# Substitutions in a minibinder against an NAD(P)-binding protein

The target is an NAD(P)-binding protein from Actinomycetes.

Target sequence: MYSHQIYQRIHRWLTVFERARPKPEEPPGQNADVDVILYGLGRFGSHLADRLTQTRHGVLAVDFDPHTVATAAREGMNTVFGSAEDIHLLEALPLTHARYVISTIPTRETNLTLLHNLRHHHYDGTVALTAHTRHDADQLRAAGADTVLEPFATAATATSDALRDLLSTDHDPGHGMDLDHDAPR

Starting binder sequence: MKYYFYVRFRYKGKNQLFFLSIDDDDDKKSKRFNARQYREFLRLLEGEDKKSRRVFRRLYRKAKRFLQ

Folding the sequences together gives this model.
């Protein structure tokens, strides 16, 4: 079934191009199945989107890079070209249906702006923001993020666990008189 | 004055939105950047069929005049 070709012509005639301050509303029923609004489709965001889709979450992906958005659209995703810092974009998103807003954008200031804008819209779902450092993660938590994702810390933990047998010694370190025990390598 | 340029359409059975907030006080450099982003987005999608190419080229010409 190739429904996108049929609907492309109909929806293109609904396009509005205005110079005044219009309010872009979500068409009725559009994106009703969206559970997650995902900001950022870099390497982490793209993998997360794939995993969420595999677990049957409806994903609407937002990115400000036209190549990234076009790639996701060609792969069959619901997409938005728009800025995570744009408070007016939020009026065009299905915030009343989406239970989760997840940002994989690592920039602390962008995530703080997004969080502020979501609170201004009285978004009552779960907000997860990404940080690549503990310092940024602590600041996002202090600002009121419901969850902070730390993908590099998580990956390091998972990798260390997967290599545990390889990184351990063959013999129990406690057999000797090693009272000045250093942390494992 | 602020206003919005946006396009909603379906592609491969999925919903797409292109959204920009625009201020009339923005300089020409910012407007050219926005028009370039919209052109690139449409170029990346326009190769699917003749009807889509025709519509996307028309939307690009509208956006170019609006964003410049």
């Amino acid at each position: 079934m190739y429904s996108h070709q049929i609907y492309q012509r109909i929806h293109r005639w609904l396009t509005v191009f205005e110079r005044a301050r219009p309010k872009p509303e979500e068409p009725p029923g559009q994106n009703a199945d969206v559970d997650v609004i995902l900001y950022g489709l870099g390497r982490f965001g793209s993998h997360l989107a794939d995993r969420l889709t595999q677990t049957r979450h409806g994903v609407l992906a937002v990115d400000f890079d036209p190549h990234t958005v076009a790639t996701a659209a060609r792969e069959g995703m619901n997409t938005v070209f728009g800025s995570a810092e744009d408070i007016h974009l939020l009026e065009a998103l299905p915030l009343t249906h989406a239970r989760y807003v997840i940002s994989t954008i690592p920039t602390r200031e962008t995530n703080l702006t997004l969080l502020h804008n979501l609170r201004h819209h009285h978004y009552d779902g779960t907000v997860a923001l990404t940080a690549h450092t503990r310092h940024d993660a602590d600041q996002l938590r202090a600002a009121g993020a419901d969850t902070v994702l730390e993908p590099f810390a998580t990956a390091a933990t998972a990798t260390s666990d997967a290599l545990r047998d390889l990184l351990s010694t063959d013999h129990d370190p406690g057999h000797g008189m090693d009272l000045d025990h250093d942390a494992p390598r | 004055m602020k206003y919005y340029f946006y396009v909603r359409f379906r592609y491969k059975g999925k919903n797409q939105l292109f959204f920009l907030s625009i201020d009339d006080d923005d300089d020409k450099k910012s407007k050219r950047f926005n028009a370039r982003q919209y052109r690139e987005f449409l170029r990346l999608l326009e190769g699917e069929d003749k009807k889509s190419r025709r519509v996307f080229r028309r939307l690009y010409r509208k956006a170019k005049r609006f964003l410049q």

Every structure and binding outcome here is computed rather than measured.

## Design 1

Binder Q16 hydrogen-bonds to target M77 and T79, and binder V55 rests against target R12. Is Q16→A with V55→R harmful or helpful to the complex?

Very harmful, by prediction, so the starting binder remains the running best. No reliable bound structure emerges. Alanine's inability to form side-chain hydrogen bonds may matter, as may repulsion between the new arginine and target R12.

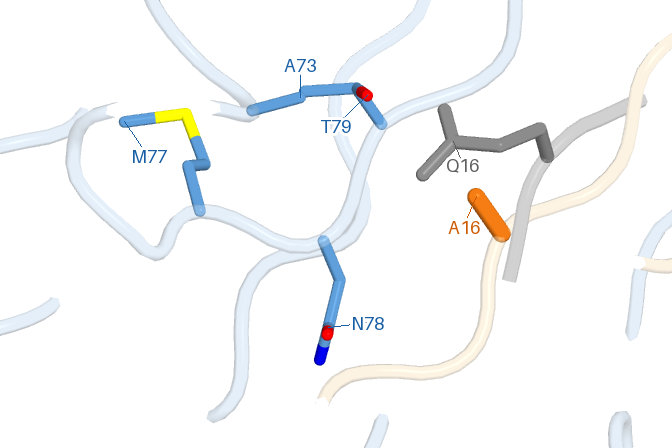
Q16→A, with the old side chain in gray, the new one in orange, and target A73, M77, N78 and T79 in blue. Each close-up shows one of several predicted models, with close polar atoms joined by dashes; only those that persist from model to model count as bonds in the text.

## Design 2

Binder F41 contacts target V69 and A70, while binder S52 grazes target R12. Hypothetically, would F41→Y with S52→I make binding worse or better?

Better, as modelled, and this becomes the running best. Binder Y41 meets target P66 and V69, and binder F33 gains contact with target F64. The isoleucine finds no lasting partner, so altered aromatic packing is a plausible explanation, though neither substitution is tested alone.

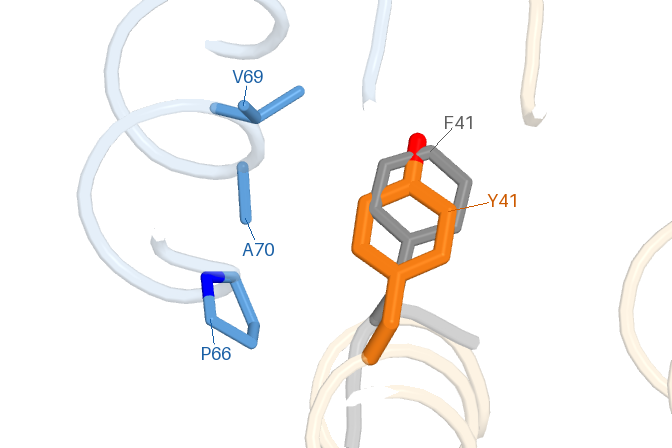
F41→Y beside target P66, V69 and A70.

## Design 3

Binder Q37 hydrogen-bonds to the backbone of target F64 and touches P66. Binder L44 contacts target P66, H67 and A70, and its backbone bonds to R74. If built, would a Q37→K, L44→N variant beat the running best?

Probably not; it is predicted to fall short. The lysine adds contacts with target F64 and F81, and the asparagine hydrogen-bonds to target H67. However, the binder shifts and its E40 loses hold of that histidine, perhaps outweighing the gains.

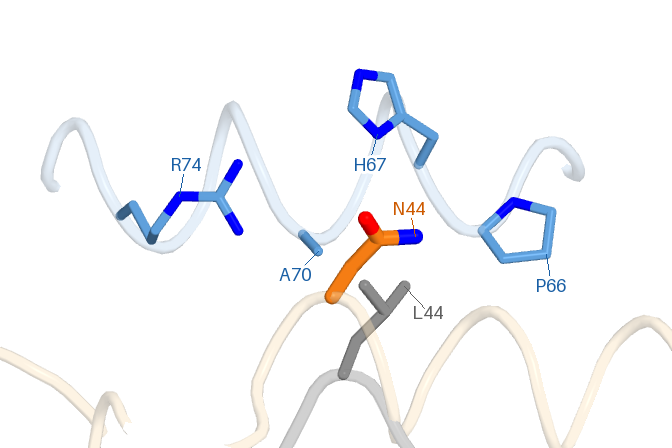
L44→N beside target P66, H67, A70 and R74.

## Design 4

Binder K14 lies along target G76, M77 and N78, and binder Q37 meets target F64 and P66. Which way does affinity move with K14→L and Q37→F?

Predicted affinity drops sharply, and both are discarded. The binder cannot be placed with confidence. Phenylalanine cannot supply the hydrogen bond to target F64, and branched leucine may suit the target loop poorly.

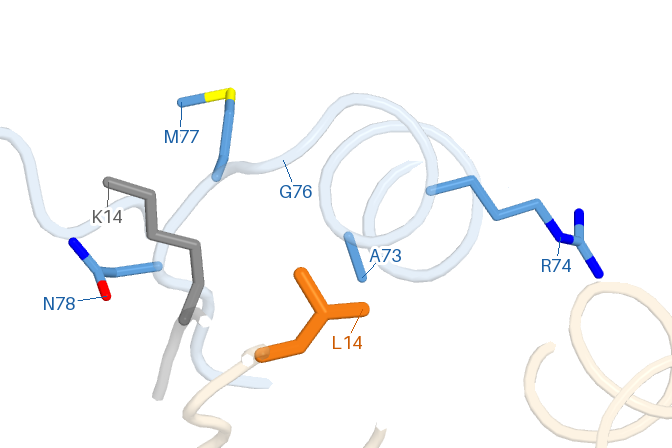
K14→L, laid onto the earlier design's pose, near target G76, M77 and N78.

## Design 5

Binder Y41 touches target P66 and V69, while binder F66 has no regular target partner. Is Y41→L with F66→G favourable for binding?

No, the prediction is strongly unfavourable. The leucine reaches target P66 and F81, but the binder moves and its E48 loses a salt bridge to target R74. Leucine may fill the ring's space poorly, or flexible glycine may destabilize the binder's second helix.

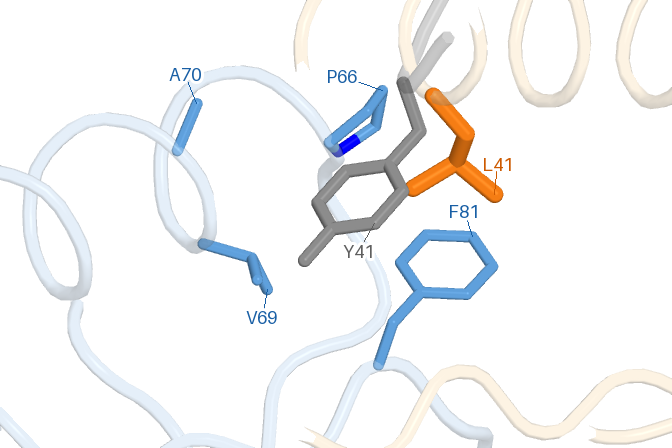
Y41→L beside target P66, V69, A70 and F81.

## Design 6

Binder Y6 sits against target W13 and P24, and binder F9 brushes target R9 and I10. Does Y6→E with F9→R compromise recognition of the target?

Yes, modelled recognition suffers, so the running best stands. In a shifted complex, the glutamate only skims target Y7 and A92, and the arginine holds no contact. Trading aromatic rings for charges probably costs the binder's first strand some hydrophobic packing.

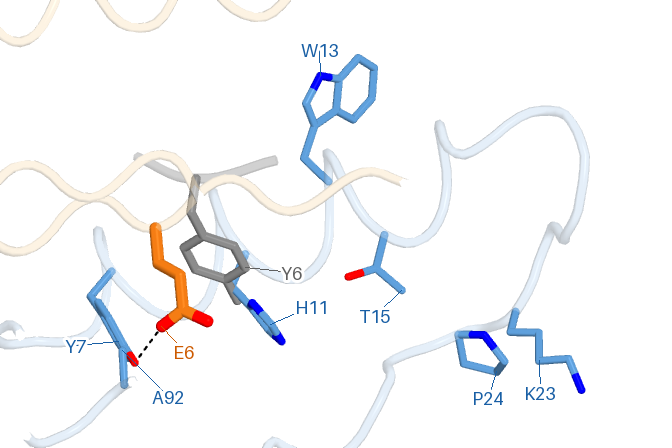
Y6→E with target Y7, W13, P24 and A92.

## Design 7

Binder Y4 touches and hydrogen-bonds to target H88, while binder L44 meets target P66, H67, A70 and R74. Does Y4→D with L44→N harm or help the complex?

It is predicted to help, giving a new running best. The aspartate preserves the interactions with target H88, the asparagine adds a hydrogen bond to target H67, and binder Y41 reaches target F81 as the pose adjusts. Since L44→N also appears in the unsuccessful design 3, its companion substitution seems to matter.

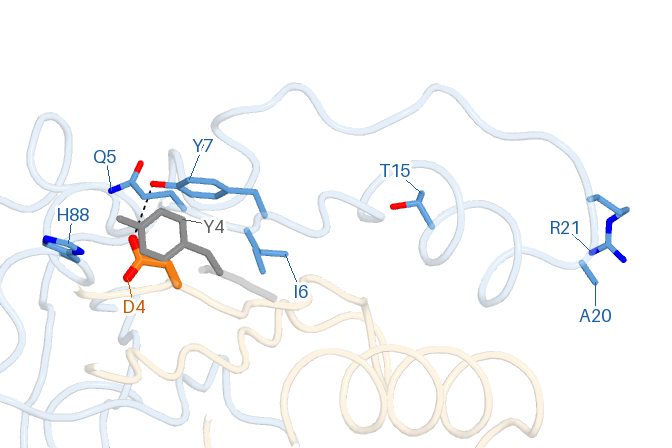
Y4→D with target Y7, R21 and H88.

## Design 8

Binder F9 now lacks a consistent target contact, and binder K14 still lines target G76, M77 and N78. Would F9→L with K14→I make binding worse or better?

Much worse, according to the computation, which finds no dependable complex. A branched hydrophobic replacement for binder K14 again accompanies failure, suggesting that this loop prefers a flexible, polar-tipped neighbour. The other substitution could also be responsible.

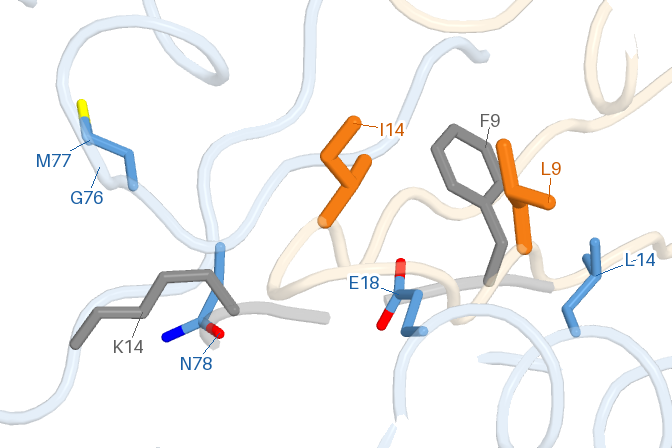
K14→I and F9→L, laid onto the earlier design's pose, with target L14, E18, G76, M77 and N78.

## Design 9

Binder S21 hydrogen-bonds to target D86, binder Q37 bonds to the backbone of target F64, and binder F9 has no stable partner. Would a variant carrying F9→Y, S21→A and Q37→Y outdo the running best?

Probably not; weaker binding is expected. Binder Y37 lies against target P66 and F81, the alanine scarcely reaches target D86, and binder Y9 remains unengaged. The lost hydrogen bonds are a likely cost.

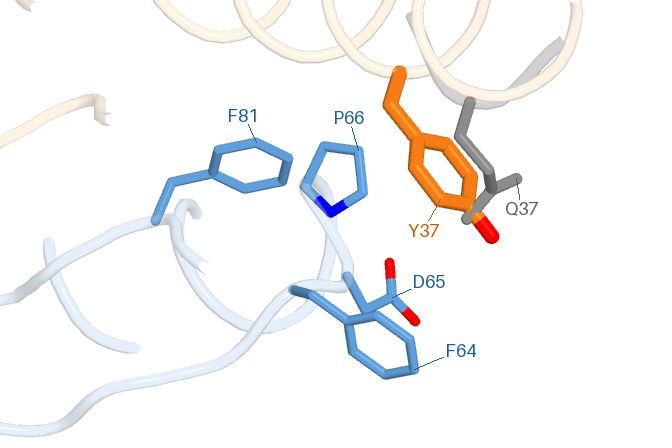
Q37→Y beside target F64, D65, P66 and F81.

## Design 10

Binder K12 touches target R74 and hydrogen-bonds to its backbone, while binder F18 leans on target F81. Where does affinity go with K12→A and F18→L?

Steeply downward in the prediction, with no convincing bound arrangement. Alanine cannot make lysine's hydrogen bond and leucine removes the contact between aromatic rings; either loss might loosen the interface.

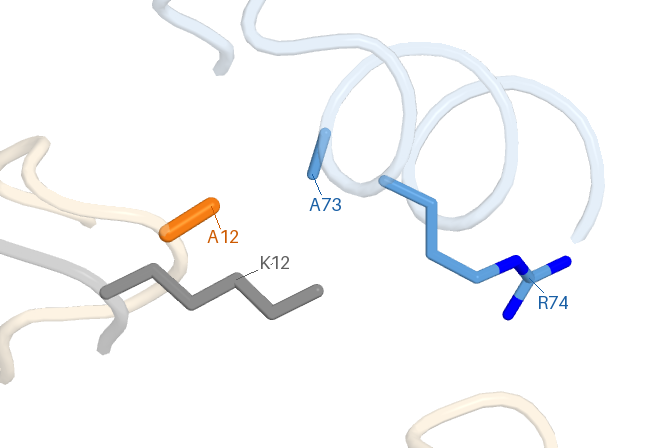
K12→A beside target A73 and R74.

## Design 11

Binder L17 pairs its backbone with target T79 and F81 and touches V80. Binder E40 contacts target P66 and hydrogen-bonds to H67, while binder F5 has no lasting contact. Are F5→M, L17→R and E40→K together favourable?

No, they are computed to be highly unfavourable, leaving the binder's placement uncertain. A charged arginine against hydrophobic target V80 could disrupt the strand pairing, though the effects cannot be separated.

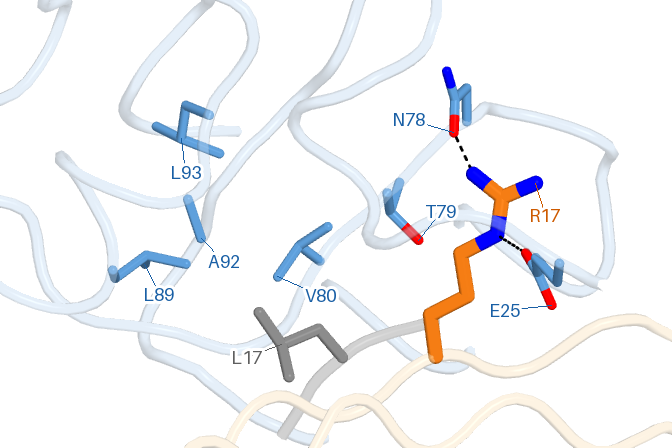
L17→R with target T79, V80, L89 and L93.

## Design 12

Binder Y3 has no persistent target contact, and binder L59 touches target Q8. Does Y3→E with L59→E compromise recognition?

Yes, predicted recognition declines, and neither is kept. Neither glutamate engages the target. The binder repositions, gaining some contacts but losing those of its L20 with target F64 and its E40 with target H67, so the harm may be indirect.

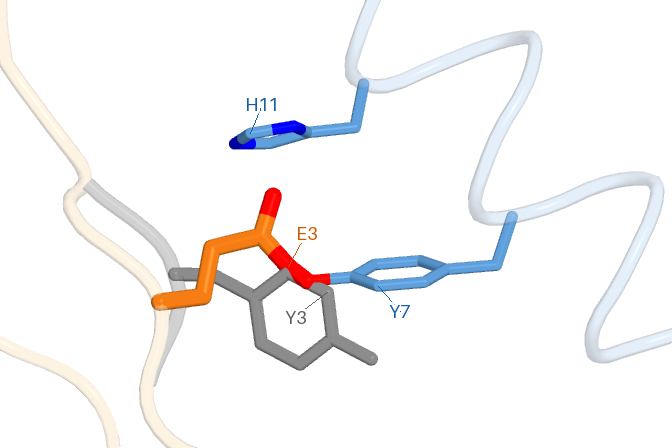
Y3→E near target Y7 and H11, with the old binder laid onto the new pose.

## Design 13

Binder Q37 bonds to the backbone of target F64 and touches P66, while binder G47 sits in a loop without a target partner. Is Q37→K with G47→V harmful or helpful?

Helpful, as modelled, and this becomes the running best. The lysine keeps glutamine's interactions and adds packing against target F64, while the valine stays unengaged. Unlike the aromatic replacements, lysine combines packing with the original hydrogen bond, but design 3 suggests that any benefit depends on context.

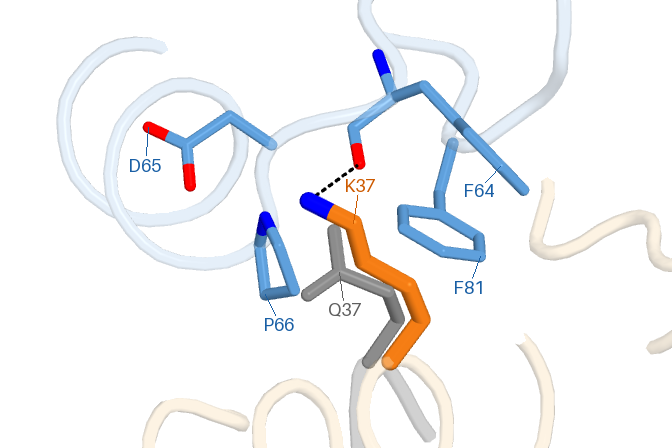
Q37→K beside target F64, D65, P66 and F81.

## Design 14

Binder Q16 hydrogen-bonds to target M77 and T79, and binder N34 grazes target F64. Binder E40 rests on target P66, near the likewise negative D65. Would Q16→H, N34→K and E40→K make binding worse or better?

Better, by prediction, and all three join the running best. Binder H16 contacts target A73 and still hydrogen-bonds to T79, binder K40 forms a salt bridge with target D65, and binder K34 has no firm contact. Turning repulsion into attraction plausibly contributes. It also suggests that E40→K alone does not explain design 11.

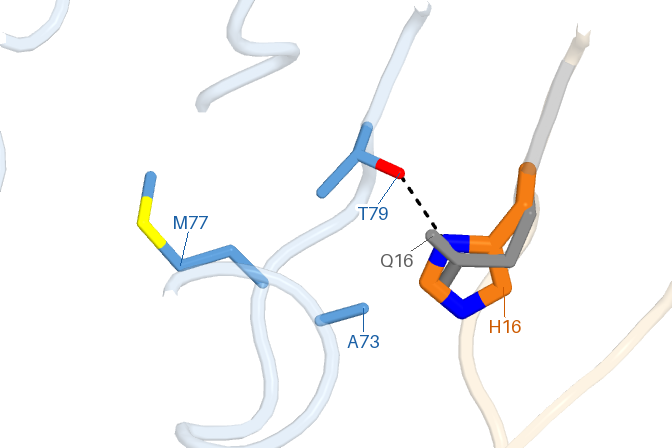
Q16→H near target A73, M77 and T79, with the old binder laid onto the new pose.

## Design 15

Binder K40 pairs with target D65 and touches P66, whereas binder R10 and D49 lack regular target partners. Assuming a variant with R10→K, K40→R and D49→E were built, would it beat the running best?

Probably not; its computed binding is weaker. Binder R40 still touches target P66 but loses the salt bridge, and binder S21 loses its bond to target D86. Binder K10 merely brushes target W13, and the glutamate stays unengaged. Every charge is conserved, so side-chain geometry probably matters too.

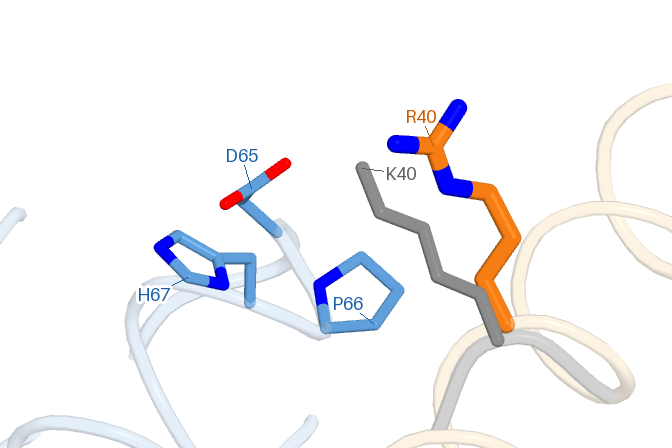
K40→R beside target D65, P66 and H67.

## Design 16

Binder R8 hydrogen-bonds to the backbone of target A92, while binder F9 and K51 hold no sustained contacts. Which direction does affinity take with R8→L, F9→V and K51→E?

Expected affinity falls a long way, and no trustworthy complex appears. Leucine cannot replace arginine's hydrogen bond. Every design replacing binder F9 has also lost ground, hinting at a role in the fold, though it is never changed alone.

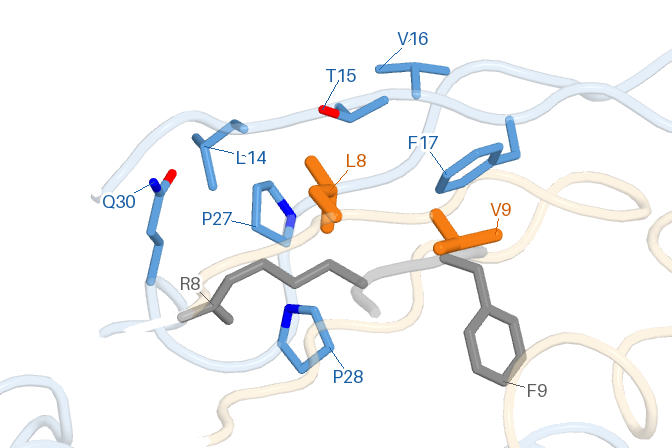
R8→L and F9→V with target L14, F17, P27 and Q30.

## Design 17

Binder F19 pairs its backbone with target F81 and nestles against H88, L89 and A92. Binder L59 now has no consistent contact. Is F19→Y with L59→H favourable for binding?

No, it is predicted to be very unfavourable. The tyrosine gains a hydrogen bond to the backbone of target H88, and the new histidine finds no partner. As the pose shifts, binder D4 releases target H88 and binder K40 loses its bridge to target D65. The added hydroxyl may displace the binder, or histidine may unsettle its second helix.

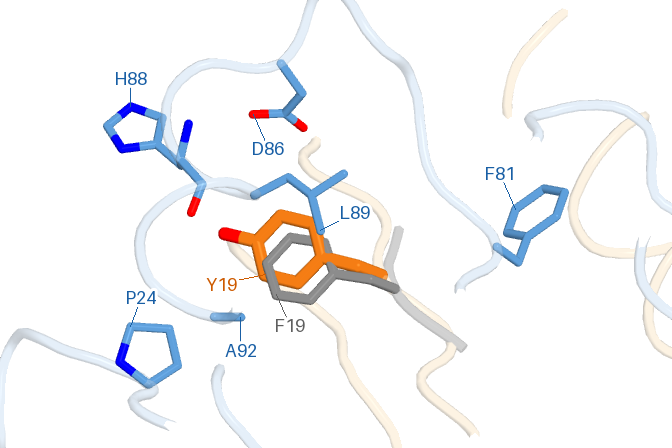
F19→Y with target F81, D86, H88, L89 and A92.

## What the target wants from a binder

The overall best is design 14, predicted to bind far better than the start. It carries Y4→D, Q16→H, N34→K, Q37→K, E40→K, F41→Y, L44→N, G47→V and S52→I.

Final binder sequence: MKYDFYVRFRYKGKNHLFFLSIDDDDDKKSKRFKARKYRKYLRNLEVEDKKIRRVFRRLYRKAKRFLQ

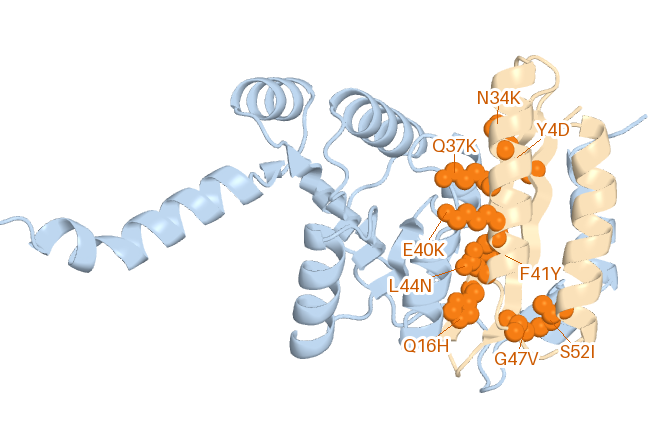
The whole final complex, with the target pale blue, the binder pale orange, and side chains that differ from the start as orange spheres.

The predictions favor a binder strand whose N15, L17 and F19 pair through their backbones with target T79 and F81, with hydrophobic side chains at binder positions 17 to 20. Around it they favor hydrogen-bonding side chains: binder D4, R8, K12, H16 and S21 reach target H88, A92, R74, T79 and D86, respectively.

On the binder's first helix, they favor lysine at 37 for target F64, lysine at 40 for target D65, and an aromatic ring at 41 for target P66 and F81. Asparagine at 44 is accommodated beside target H67.

They argue against branched hydrophobic residues at binder position 14, a charge at 17, a hydroxyl at 19, aromatic rings at 37, and replacing binder F9 or L59. Because substitutions are always tested in groups, each of these preferences remains an inference.